# Design review: a minibinder for nicotinic acid mononucleotide adenyltransferase

The target is nicotinic acid mononucleotide adenyltransferase from a Marinimicrobia bacterium.

Target sequence: MRNYLIISLLFLSVGFCQQIIHTTAYENGNIKSITYYNKTRNGLEKVKYEQYYKNGQKMEEITFKDDKQVGKWTFYNIDGSVRGVIEY

Starting binder sequence: SDDDDDDRRQRRLIIRIVNYVKRIIDRYLAEGNKEKAKKFVSDNLRFINQNMGSPEPVTLPVGGDSYIIESPDALIDLHDELRDLLLGVLDQ

Structure prediction before any mutation:
């Protein structure tokens, strides 16, 4: 019985994944960038990077795979339509 | 001060890298080779993007030379400059 409780706590701990964000801002206080991390037992794993125009519209989005590999990079026009995509 | 000198050295380094990349892009575009221009700048950006947010200095290989980018802020500045070059190529 006690061994099952220890295993259950370990599974809950492994299954617990917090998302951490880090932001930067323009001089006017508007968000410039947001970096998304998953907090794991091995440290922070980068998941996504977003950058915005000064007017608040999304400019670019980069998604990352395991081990910080760049997956997809999307660029947006100011109207929100896709301007371009780079896949590695 | 030493901090001001370090910042100026890093900014000059970034300018040198950006100018080199721009020369290569402009050469490919003049040859009508948009795909080589795109690949060249996007490959350089792939490495930069993978290392953004690292607290450690990043050694960036460009054109057979190695450049040490000392801080996360400098690496983002380089990302921004080279991204703008890539967007210019995509718009061709």
């Amino acid at each position: 019985m006690r061994n099952y409780l220890i295993i259950s706590l370990l599974f809950l701990s492994v299954g617990f994944c917090q998302q951490i964000i880090h932001t930067t801002a323009y001089e006017n206080g508007n968000i410039k960038s947001i970096t998304y991390y998953n907090k794991t037992r091995n440290g922070l794993e980068k998941v996504k990077y977003e950058q915005y125009y000064k007017n608040g519209q999304k400019m670019e989005e980069i998604t990352f795979k395991d081990d910080k590999q760049v997956g997809k990079w999307t660029f947006y026009n100011i109207d929100g339509s896709v301007r371009g995509v780079i896949e590695y | 001060s030493d901090d001001d000198d370090d910042d100026r050295r890093q900014r000059r380094l970034i300018i040198r890298i950006v100018n080199y990349v721009k020369r290569i892009i402009d050469r490919y575009l003049a040859e009508g080779n948009k795909e080589k221009a795109k690949k060249f700048v996007s490959d350089n950006l792939r490495f930069i993007n993978q290392n953004m947010g690292s607290p450690e200095p990043v050694t960036l290989p460009v054109g057979g030379d190695s450049y040490i980018i000392e801080s996360p802020d400098a690496l983002i500045d380089l990302h921004d400059e080279l991204r703008d070059l890539l967007l210019g190529v995509l718009d061709q």

All structures and effects on binding described here are computed with a model, not measured.

## Trial 1: p.Met52Ser and p.Asp65Arg

Binder Met52, in a loop, rests against target Tyr49 and makes a backbone hydrogen bond to target Lys46. Binder Asp65, in strand 2, has no stable contact with the target. With p.Met52Ser and p.Asp65Arg, predicted binding comes out stronger than for the starting design, and both are carried forward.

The serine keeps the backbone bond but leaves the tyrosine. Binder Arg46 gains contacts with target Gln69, and binder Asn49 with target Phe64, while binder His79 and Arg83 leave target Trp73. A smaller loop residue may let helix 2 settle better, though neither substitution is tested alone.

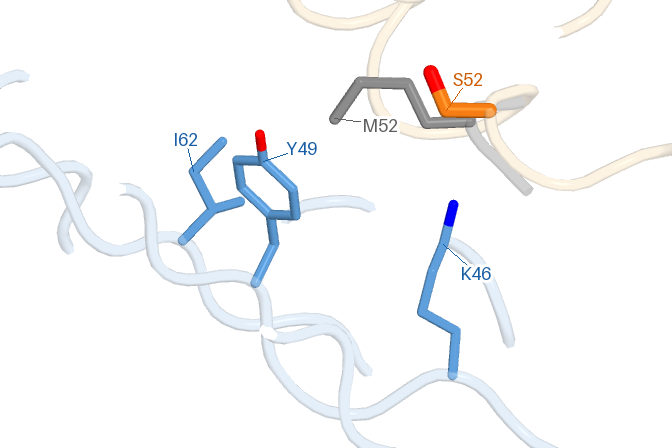
The p.Met52Ser site, with the old side chain in gray, the new one in orange, and target Lys46, Tyr49 and Ile62 in blue. Dashes in these pictures mark polar contacts in a single prediction; the text counts only contacts that most of the models share.

## Trial 2: p.Asn51Asp and p.Arg83Glu

Binder Asn51, in helix 2, grazes target Lys46. Binder Arg83, in helix 3, forms a salt bridge with target Glu60, hydrogen-bonds to target Gln51 and lies against target Phe75. Once both substitutions are made, the binder is predicted to bind far more loosely than the best design so far, so neither stays.

No reliable bound arrangement emerges. The charge reversal probably turns attraction to target Glu60 into repulsion.

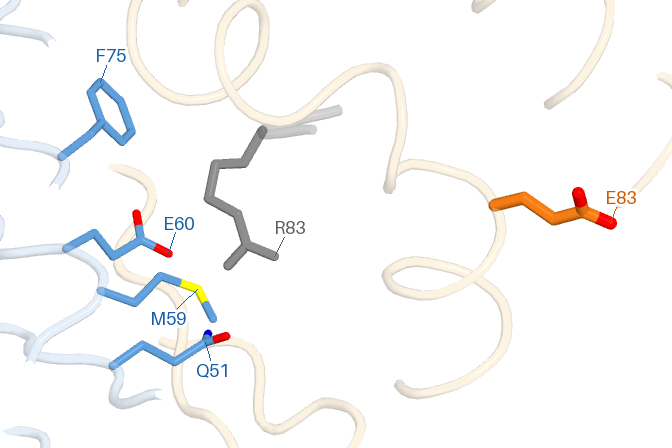
The p.Arg83Glu substitution, overlaid on the earlier design's pose, with target Gln51, Met59, Glu60 and Phe75.

## Trial 3: p.Leu45Arg and p.Leu87Ala

Binder Leu45, in helix 2, sits against target Trp73, and binder Leu87, in helix 3, against target Phe75 and Arg83. The doubly substituted binder is expected to grip the target far less tightly and is set aside.

Its placement on the target is uncertain. Adding charge at one hydrophobic contact while shrinking another plausibly leaves both aromatic rings poorly covered.

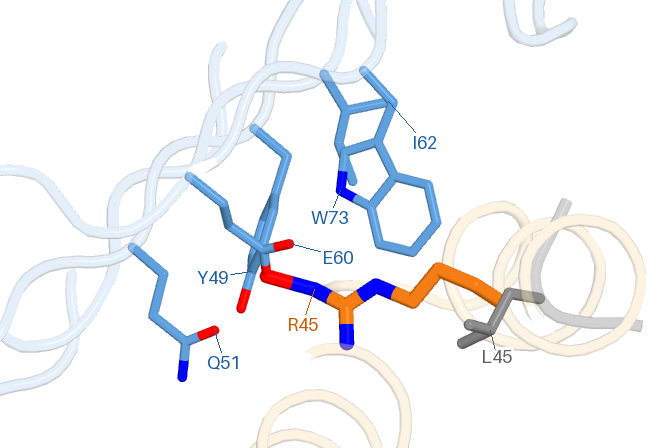
The p.Leu45Arg site beside target Tyr49, Glu60, Ile62 and Trp73.

## Trial 4: p.Lys38Ala and p.Gln50Arg

In binder helix 2, Lys38 just reaches target Ile86, while Gln50 lies along target Lys68 and Gln69 and hydrogen-bonds to the latter's backbone. Assessed with both substitutions, the binder is predicted to fall far short of the best design so far, and both are dropped.

The alanine has no lasting contact, and the arginine only skims target Lys46, Phe64 and Asp67. Binder Leu90 also leaves target Phe75. Losing the glutamine's close fit to the target loop is a likely cost.

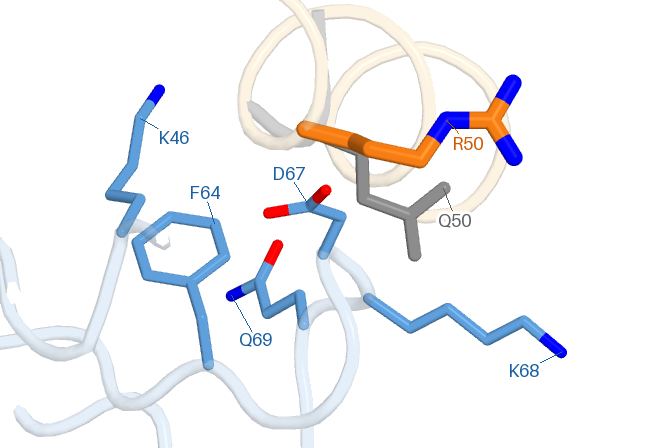
The p.Gln50Arg site with target Lys46, Phe64, Asp67, Lys68 and Gln69.

## Trial 5: p.Arg83Gly and p.Leu87Glu

Binder Arg83 bonds to target Gln51 and Glu60, binder Leu87 touches target Arg83, and both cover target Phe75. With these two replaced, computed binding comes out far weaker than for the best design so far, which stands.

The binder shifts, and its Glu87 and Asp84 form salt bridges with target Arg83. These apparently cannot make up for the lost bonds and aromatic contact. Glycine may also destabilize the helix.

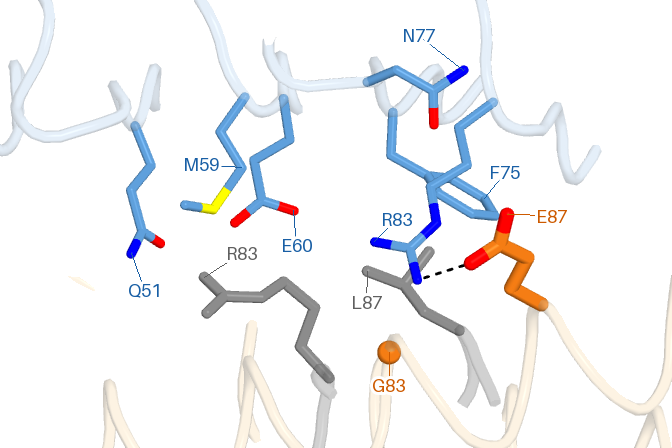
The p.Arg83Gly and p.Leu87Glu sites with target Gln51, Glu60, Phe75 and Arg83.

## Trial 6: p.His79Lys and p.Asp91Pro

In binder helix 3, His79 hydrogen-bonds to target Glu60 and Asp91 forms a salt bridge with target Arg83. Once both are replaced, the modelled binder holds the target far more loosely, and the pair is discarded.

The lysine pairs with target Glu60 and touches target Trp73, but the proline has no stable partner. Target Lys32 switches its salt bridge from binder Asp80 to binder Asp73. Proline, which removes a charge and disrupts helices, is a plausible but unconfirmed cause.

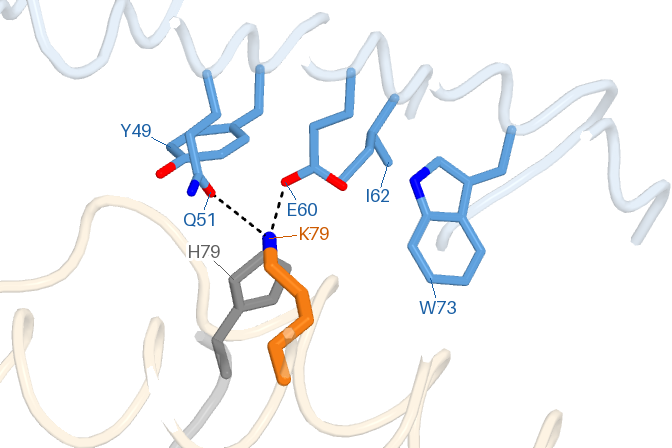
The p.His79Lys site with target Tyr49, Gln51, Glu60 and Trp73.

## Trial 7: p.Asn51Tyr and p.Leu87Trp

Binder Asn51 has only marginal contact with target Lys46, whereas binder Leu87 fits against target Phe75 and Arg83. The form with both aromatic substitutions is predicted to grip far less tightly and is not kept.

The tryptophan retains the leucine's partners and adds target Met59, while the tyrosine stays peripheral. However, binder Arg46 and Asn49 lose their hydrogen bonds to target Gln69, suggesting that the added bulk disturbs the seating of helix 2.

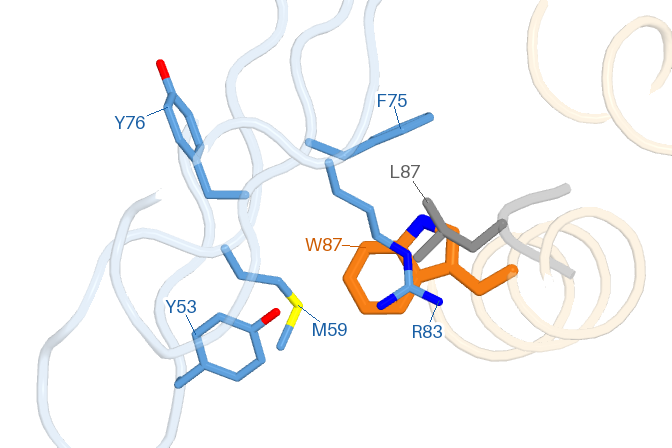
The p.Leu87Trp site with target Met59, Phe75 and Arg83.

## Trial 8: p.Arg46Leu and p.Asn49Tyr

Binder Arg46 and Asn49, in helix 2, both hydrogen-bond to target Gln69. The arginine also touches target Tyr88, and the asparagine target Lys46 and Phe64. Assessed computationally, this variant greatly underperforms the best design so far and is dropped.

It finds no dependable position on the target. Leucine's side chain cannot hydrogen-bond, and tyrosine may be too large to replace asparagine here.

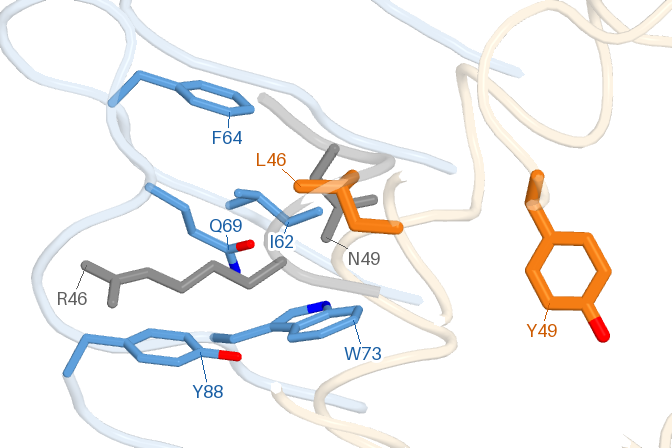
The p.Asn49Tyr and p.Arg46Leu substitutions, overlaid on the earlier design's pose, with target Phe64, Gln69 and Tyr88.

## Trial 9: p.Ile76Met and p.His79Arg

In binder helix 3, Ile76 has no consistent target contact and His79 hydrogen-bonds to target Glu60. With p.Ile76Met and p.His79Arg, predicted binding comes out stronger than for the best design so far. Both are carried forward alongside the substitutions from trial 1.

The methionine reaches target Tyr49, the arginine forms a salt bridge with target Glu60, and binder Ser52 gains a further hydrogen bond to target Lys46. Flexible hydrophobic cover for the ring and a full positive charge beside the acid could both help; their shares are unresolved.

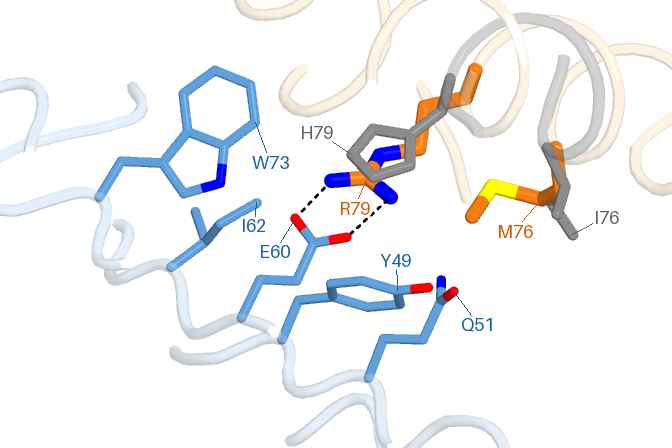
The p.His79Arg and p.Ile76Met sites with target Tyr49, Gln51, Glu60 and Trp73.

## Trial 10: p.Asn49Thr and p.Met76Phe

Binder Asn49 bonds to target Lys46 and Gln69 and touches target Phe64, while binder Met76 rests on target Tyr49. Once both substitutions are in place, the binder is expected to bind far more loosely, so the trial 9 design stands.

The threonine keeps the asparagine's contacts except the bond to target Gln69. The phenylalanine lies against target Lys32 instead of the tyrosine, and that lysine loses its salt bridge to binder Asp80. The rigid ring may interfere with this pairing.

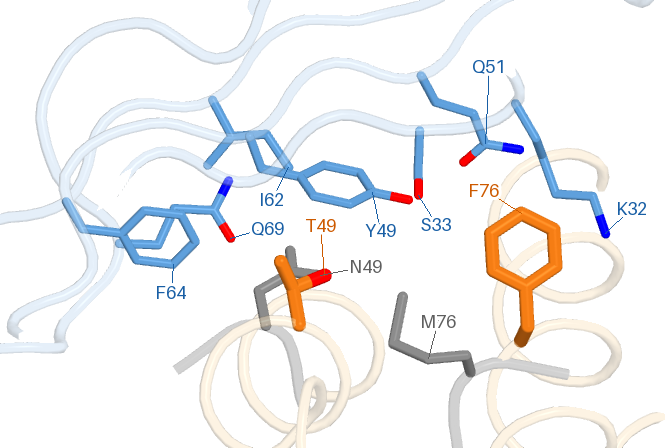
The p.Asn49Thr and p.Met76Phe sites with target Lys32, Tyr49, Phe64 and Gln69.

## Trial 11: p.Gln50Glu and p.Ser52Met

Binder Gln50 engages target Lys68 and Gln69, and binder Ser52 hydrogen-bonds to target Lys46. The form carrying both substitutions is predicted to grip about as tightly as the best design so far and does not replace it.

The glutamate preserves the glutamine's contacts, probably through its similar shape, and adds a backbone bond to target Lys46. The methionine trades the serine's extra hydrogen bond for contact with target Tyr49. Serine therefore seems dispensable here, although opposing effects could be cancelling.

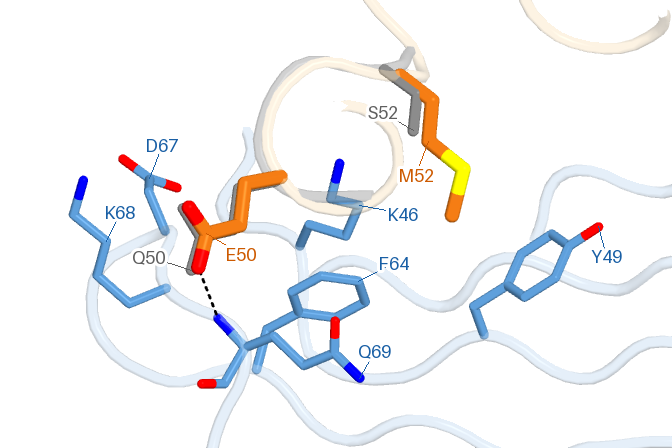
The p.Gln50Glu and p.Ser52Met sites with target Lys46, Tyr49, Lys68 and Gln69.

## Trial 12: p.Ser42Glu and p.Arg83Gln

Binder Ser42, in helix 2, brushes target Trp73, Ile86 and Tyr88. Binder Arg83 engages target Gln51, Glu60 and Phe75. Assessed with both replaced, the binder falls far behind the best design so far in predicted binding, and neither substitution is retained.

No trustworthy complex results. Glutamine cannot form the salt bridge, and glutamate may fit poorly beside a largely hydrophobic patch.

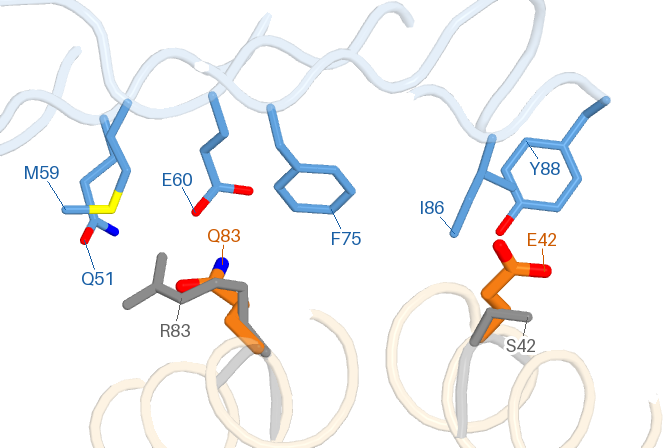
The p.Arg83Gln and p.Ser42Glu substitutions, overlaid on the earlier design's pose, with target Glu60, Phe75, Ile86 and Tyr88.

## Trial 13: p.Gln50Arg and p.Leu87Gln

Binder Gln50 lies along target Lys68 and Gln69, and binder Leu87 against target Phe75 and Arg83. With both substituted, computed binding comes out weaker than for the best design so far, which is unchanged.

The arginine exchanges the original loop contacts for a hydrogen bond to the backbone of target Asp67. Binder Gln87 keeps the leucine's partners but is more polar, which probably suits the aromatic ring less well. Either change could account for the decline.

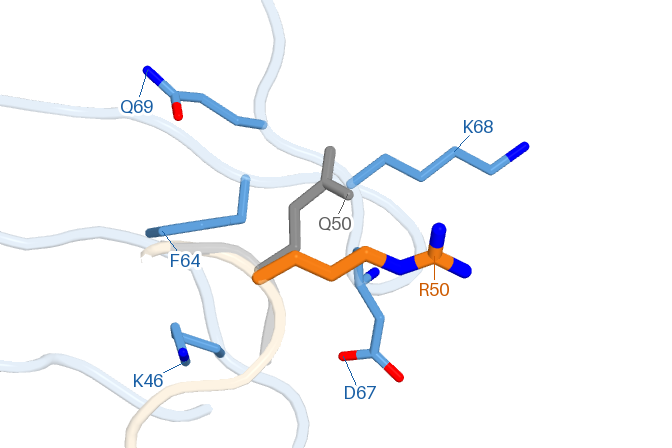
The p.Gln50Arg site near target Asp67, Lys68 and Gln69.

## Trial 14: p.Arg83Gln and p.Leu87Trp

Binder Arg83 bonds to target Gln51 and Glu60 and shares target Phe75 with binder Leu87, which also touches target Arg83. Once both are replaced, the binder is predicted to bind more loosely, and the variant is set aside.

The glutamine offers only a hydrogen bond to target Glu60, likely a poor replacement for the salt bridge. The tryptophan again adds target Met59. The setback is milder than in trial 12, hinting that p.Ser42Glu does harm there or that tryptophan partly compensates here.

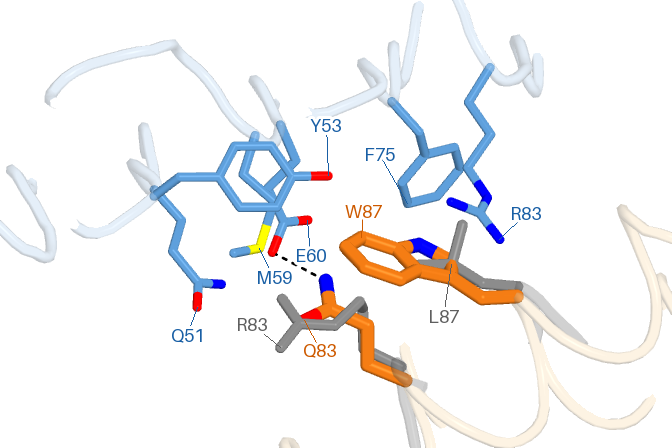
The p.Leu87Trp and p.Arg83Gln sites with target Gln51, Met59, Glu60, Phe75 and Arg83.

## Trial 15: p.Gly53Leu and p.Leu86Tyr

Binder Gly53, in a loop, lightly contacts target Tyr37. Binder Leu86, in helix 3, nestles among target Trp73, Phe75 and Ile86. The form with both larger residues is expected to grip far less tightly and is discarded.

The new leucine reaches target Tyr37 and Lys46, but binder Tyr86 misses target Trp73, and binder Arg46 and Asn49 lose their bonds to target Gln69. Crowding at the hydrophobic patch or loss of glycine's flexibility may be responsible.

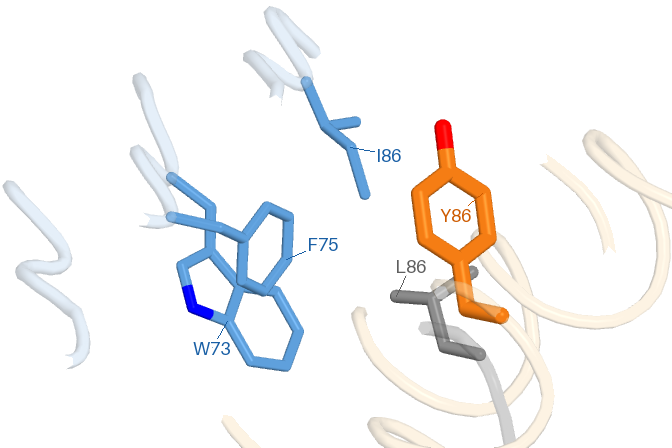
The p.Leu86Tyr site with target Trp73, Phe75 and Ile86.

## Trial 16: p.Asn49His and p.Leu86Glu

Binder Asn49 contacts target Lys46, Phe64 and Gln69, while binder Leu86 covers target Trp73, Phe75 and Ile86. Assessed together, the substitutions leave predicted binding far below that of the best design so far, and both are dropped.

The binder's position is too uncertain to assign contacts. Burying a carboxylate among hydrophobic side chains is probably costly, and histidine may not reproduce the asparagine's bonding geometry.

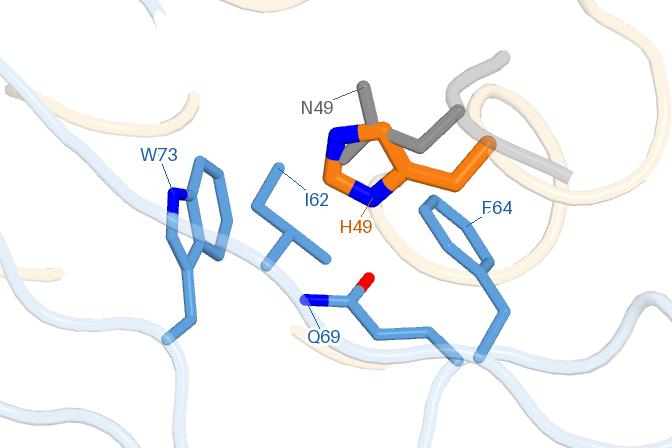
The p.Asn49His site with target Ile62, Phe64, Gln69 and Trp73.

## Trial 17: p.Leu45Asp and p.Asn49Ser

Binder Leu45 leans on target Trp73, and binder Asn49, a helical turn away, meets target Lys46, Phe64 and Gln69. With both replaced, modelled binding comes out far weaker than for the best design so far, so neither substitution stays.

Again no well-defined complex appears. Aspartate is likely a poor partner for the tryptophan ring, and serine may be too short to reach target Gln69.

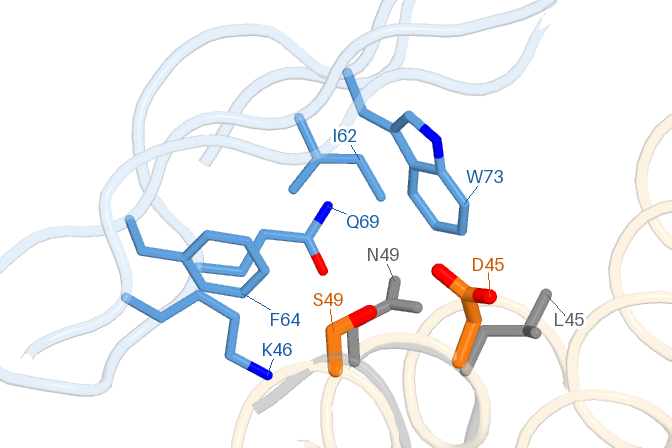
The p.Asn49Ser and p.Leu45Asp substitutions, overlaid on the earlier design's pose, with target Lys46, Phe64, Gln69 and Trp73.

## Trial 18: p.Arg79Tyr and p.Leu87Asp

Binder Arg79 forms a salt bridge with target Glu60, and binder Leu87 touches target Phe75 and Arg83. Once both substitutions are introduced, the binder is predicted to hold the target far more loosely, and neither is kept.

The tyrosine reduces the salt bridge to a hydrogen bond. The aspartate pairs with target Arg83 but leaves target Phe75, and binder Asp80 and Arg83 lose their bonds to target Gln51. As in trial 5, a new charge pair seems insufficient to offset the accompanying losses.

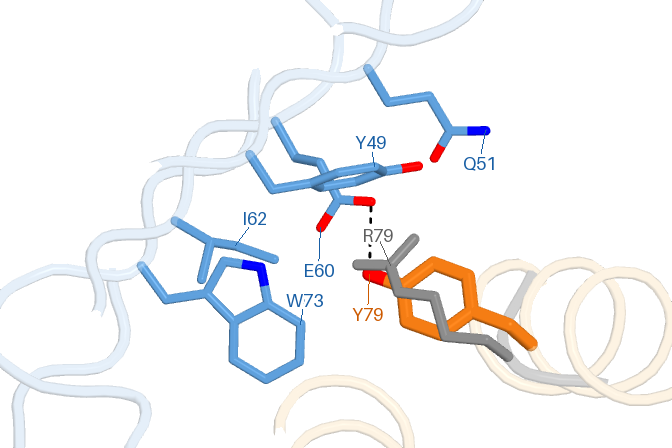
The p.Arg79Tyr site with target Tyr49, Gln51, Glu60 and Trp73.

## Trial 19: p.Arg83Lys and p.Asp91Tyr

Binder Arg83 engages target Gln51, Glu60 and Phe75, while binder Asp91 pairs with target Arg83. The form with both substitutions is computed to grip less tightly and is not carried forward.

The lysine reproduces the arginine's contacts. The tyrosine lies against target Arg83 and Gly84, replacing the salt bridge with a hydrogen bond to the target backbone. Binder Asp80 loses target Lys32 and Gln51, and binder Leu90 moves from target Phe75 to target Ile86. The lost salt bridges may explain the decline.

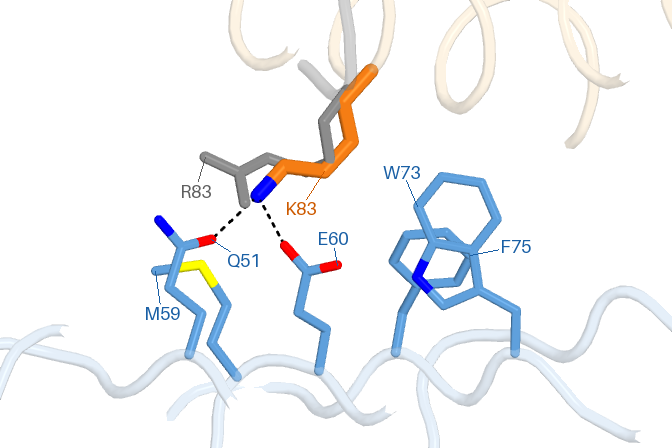
The p.Arg83Lys site with target Gln51, Met59, Glu60 and Phe75.

## The resulting design

The overall best is the trial 9 design, carrying p.Met52Ser, p.Asp65Arg, p.Ile76Met and p.His79Arg. Its interface is modelled with confidence, and its predicted binding is far stronger than that of the starting design.

Final binder sequence: SDDDDDDRRQRRLIIRIVNYVKRIIDRYLAEGNKEKAKKFVSDNLRFINQNSGSPEPVTLPVGGRSYIIESPDALMDLRDELRDLLLGVLDQ

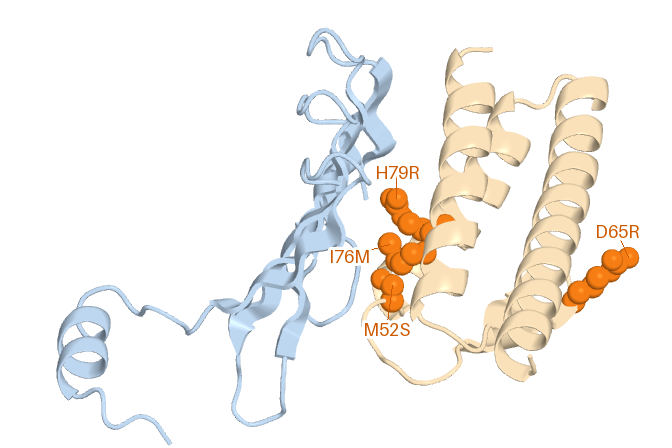
The whole final complex, with the target in pale blue, the binder in pale orange and the side chains that differ from the start as orange spheres.

## What this target wants from a binder

Because every trial changes two residues, preferences at single positions are inferences. The predictions favor moderately sized hydrophobic side chains over target Trp73, Phe75 and Ile86, supplied by binder Leu45, Leu86, Leu87 and Leu90, and a flexible methionine at binder position 76 against target Tyr49.

They also favor complementary charges along helix 3: binder Arg79 and Arg83 at target Glu60, binder Asp80 at target Lys32, and binder Asp91 at target Arg83. On helix 2, binder Arg46, Asn49 and Gln50 supply hydrogen bonds to target Gln69, which several variants with weaker predicted binding lose. Binder Ser52 bonds to target Lys46, though methionine there is tolerated together with glutamate at binder position 50. Binder Arg65 has no stable target contact, and its contribution is unexplained.

The predictions argue against charges at binder positions 45, 86 and 87, and against replacing binder Asn49 or Arg83. They also disfavor the variants with aromatic residues at binder positions 76, 79, 86, 87 or 91, where a contact gained locally often comes with bonds lost elsewhere.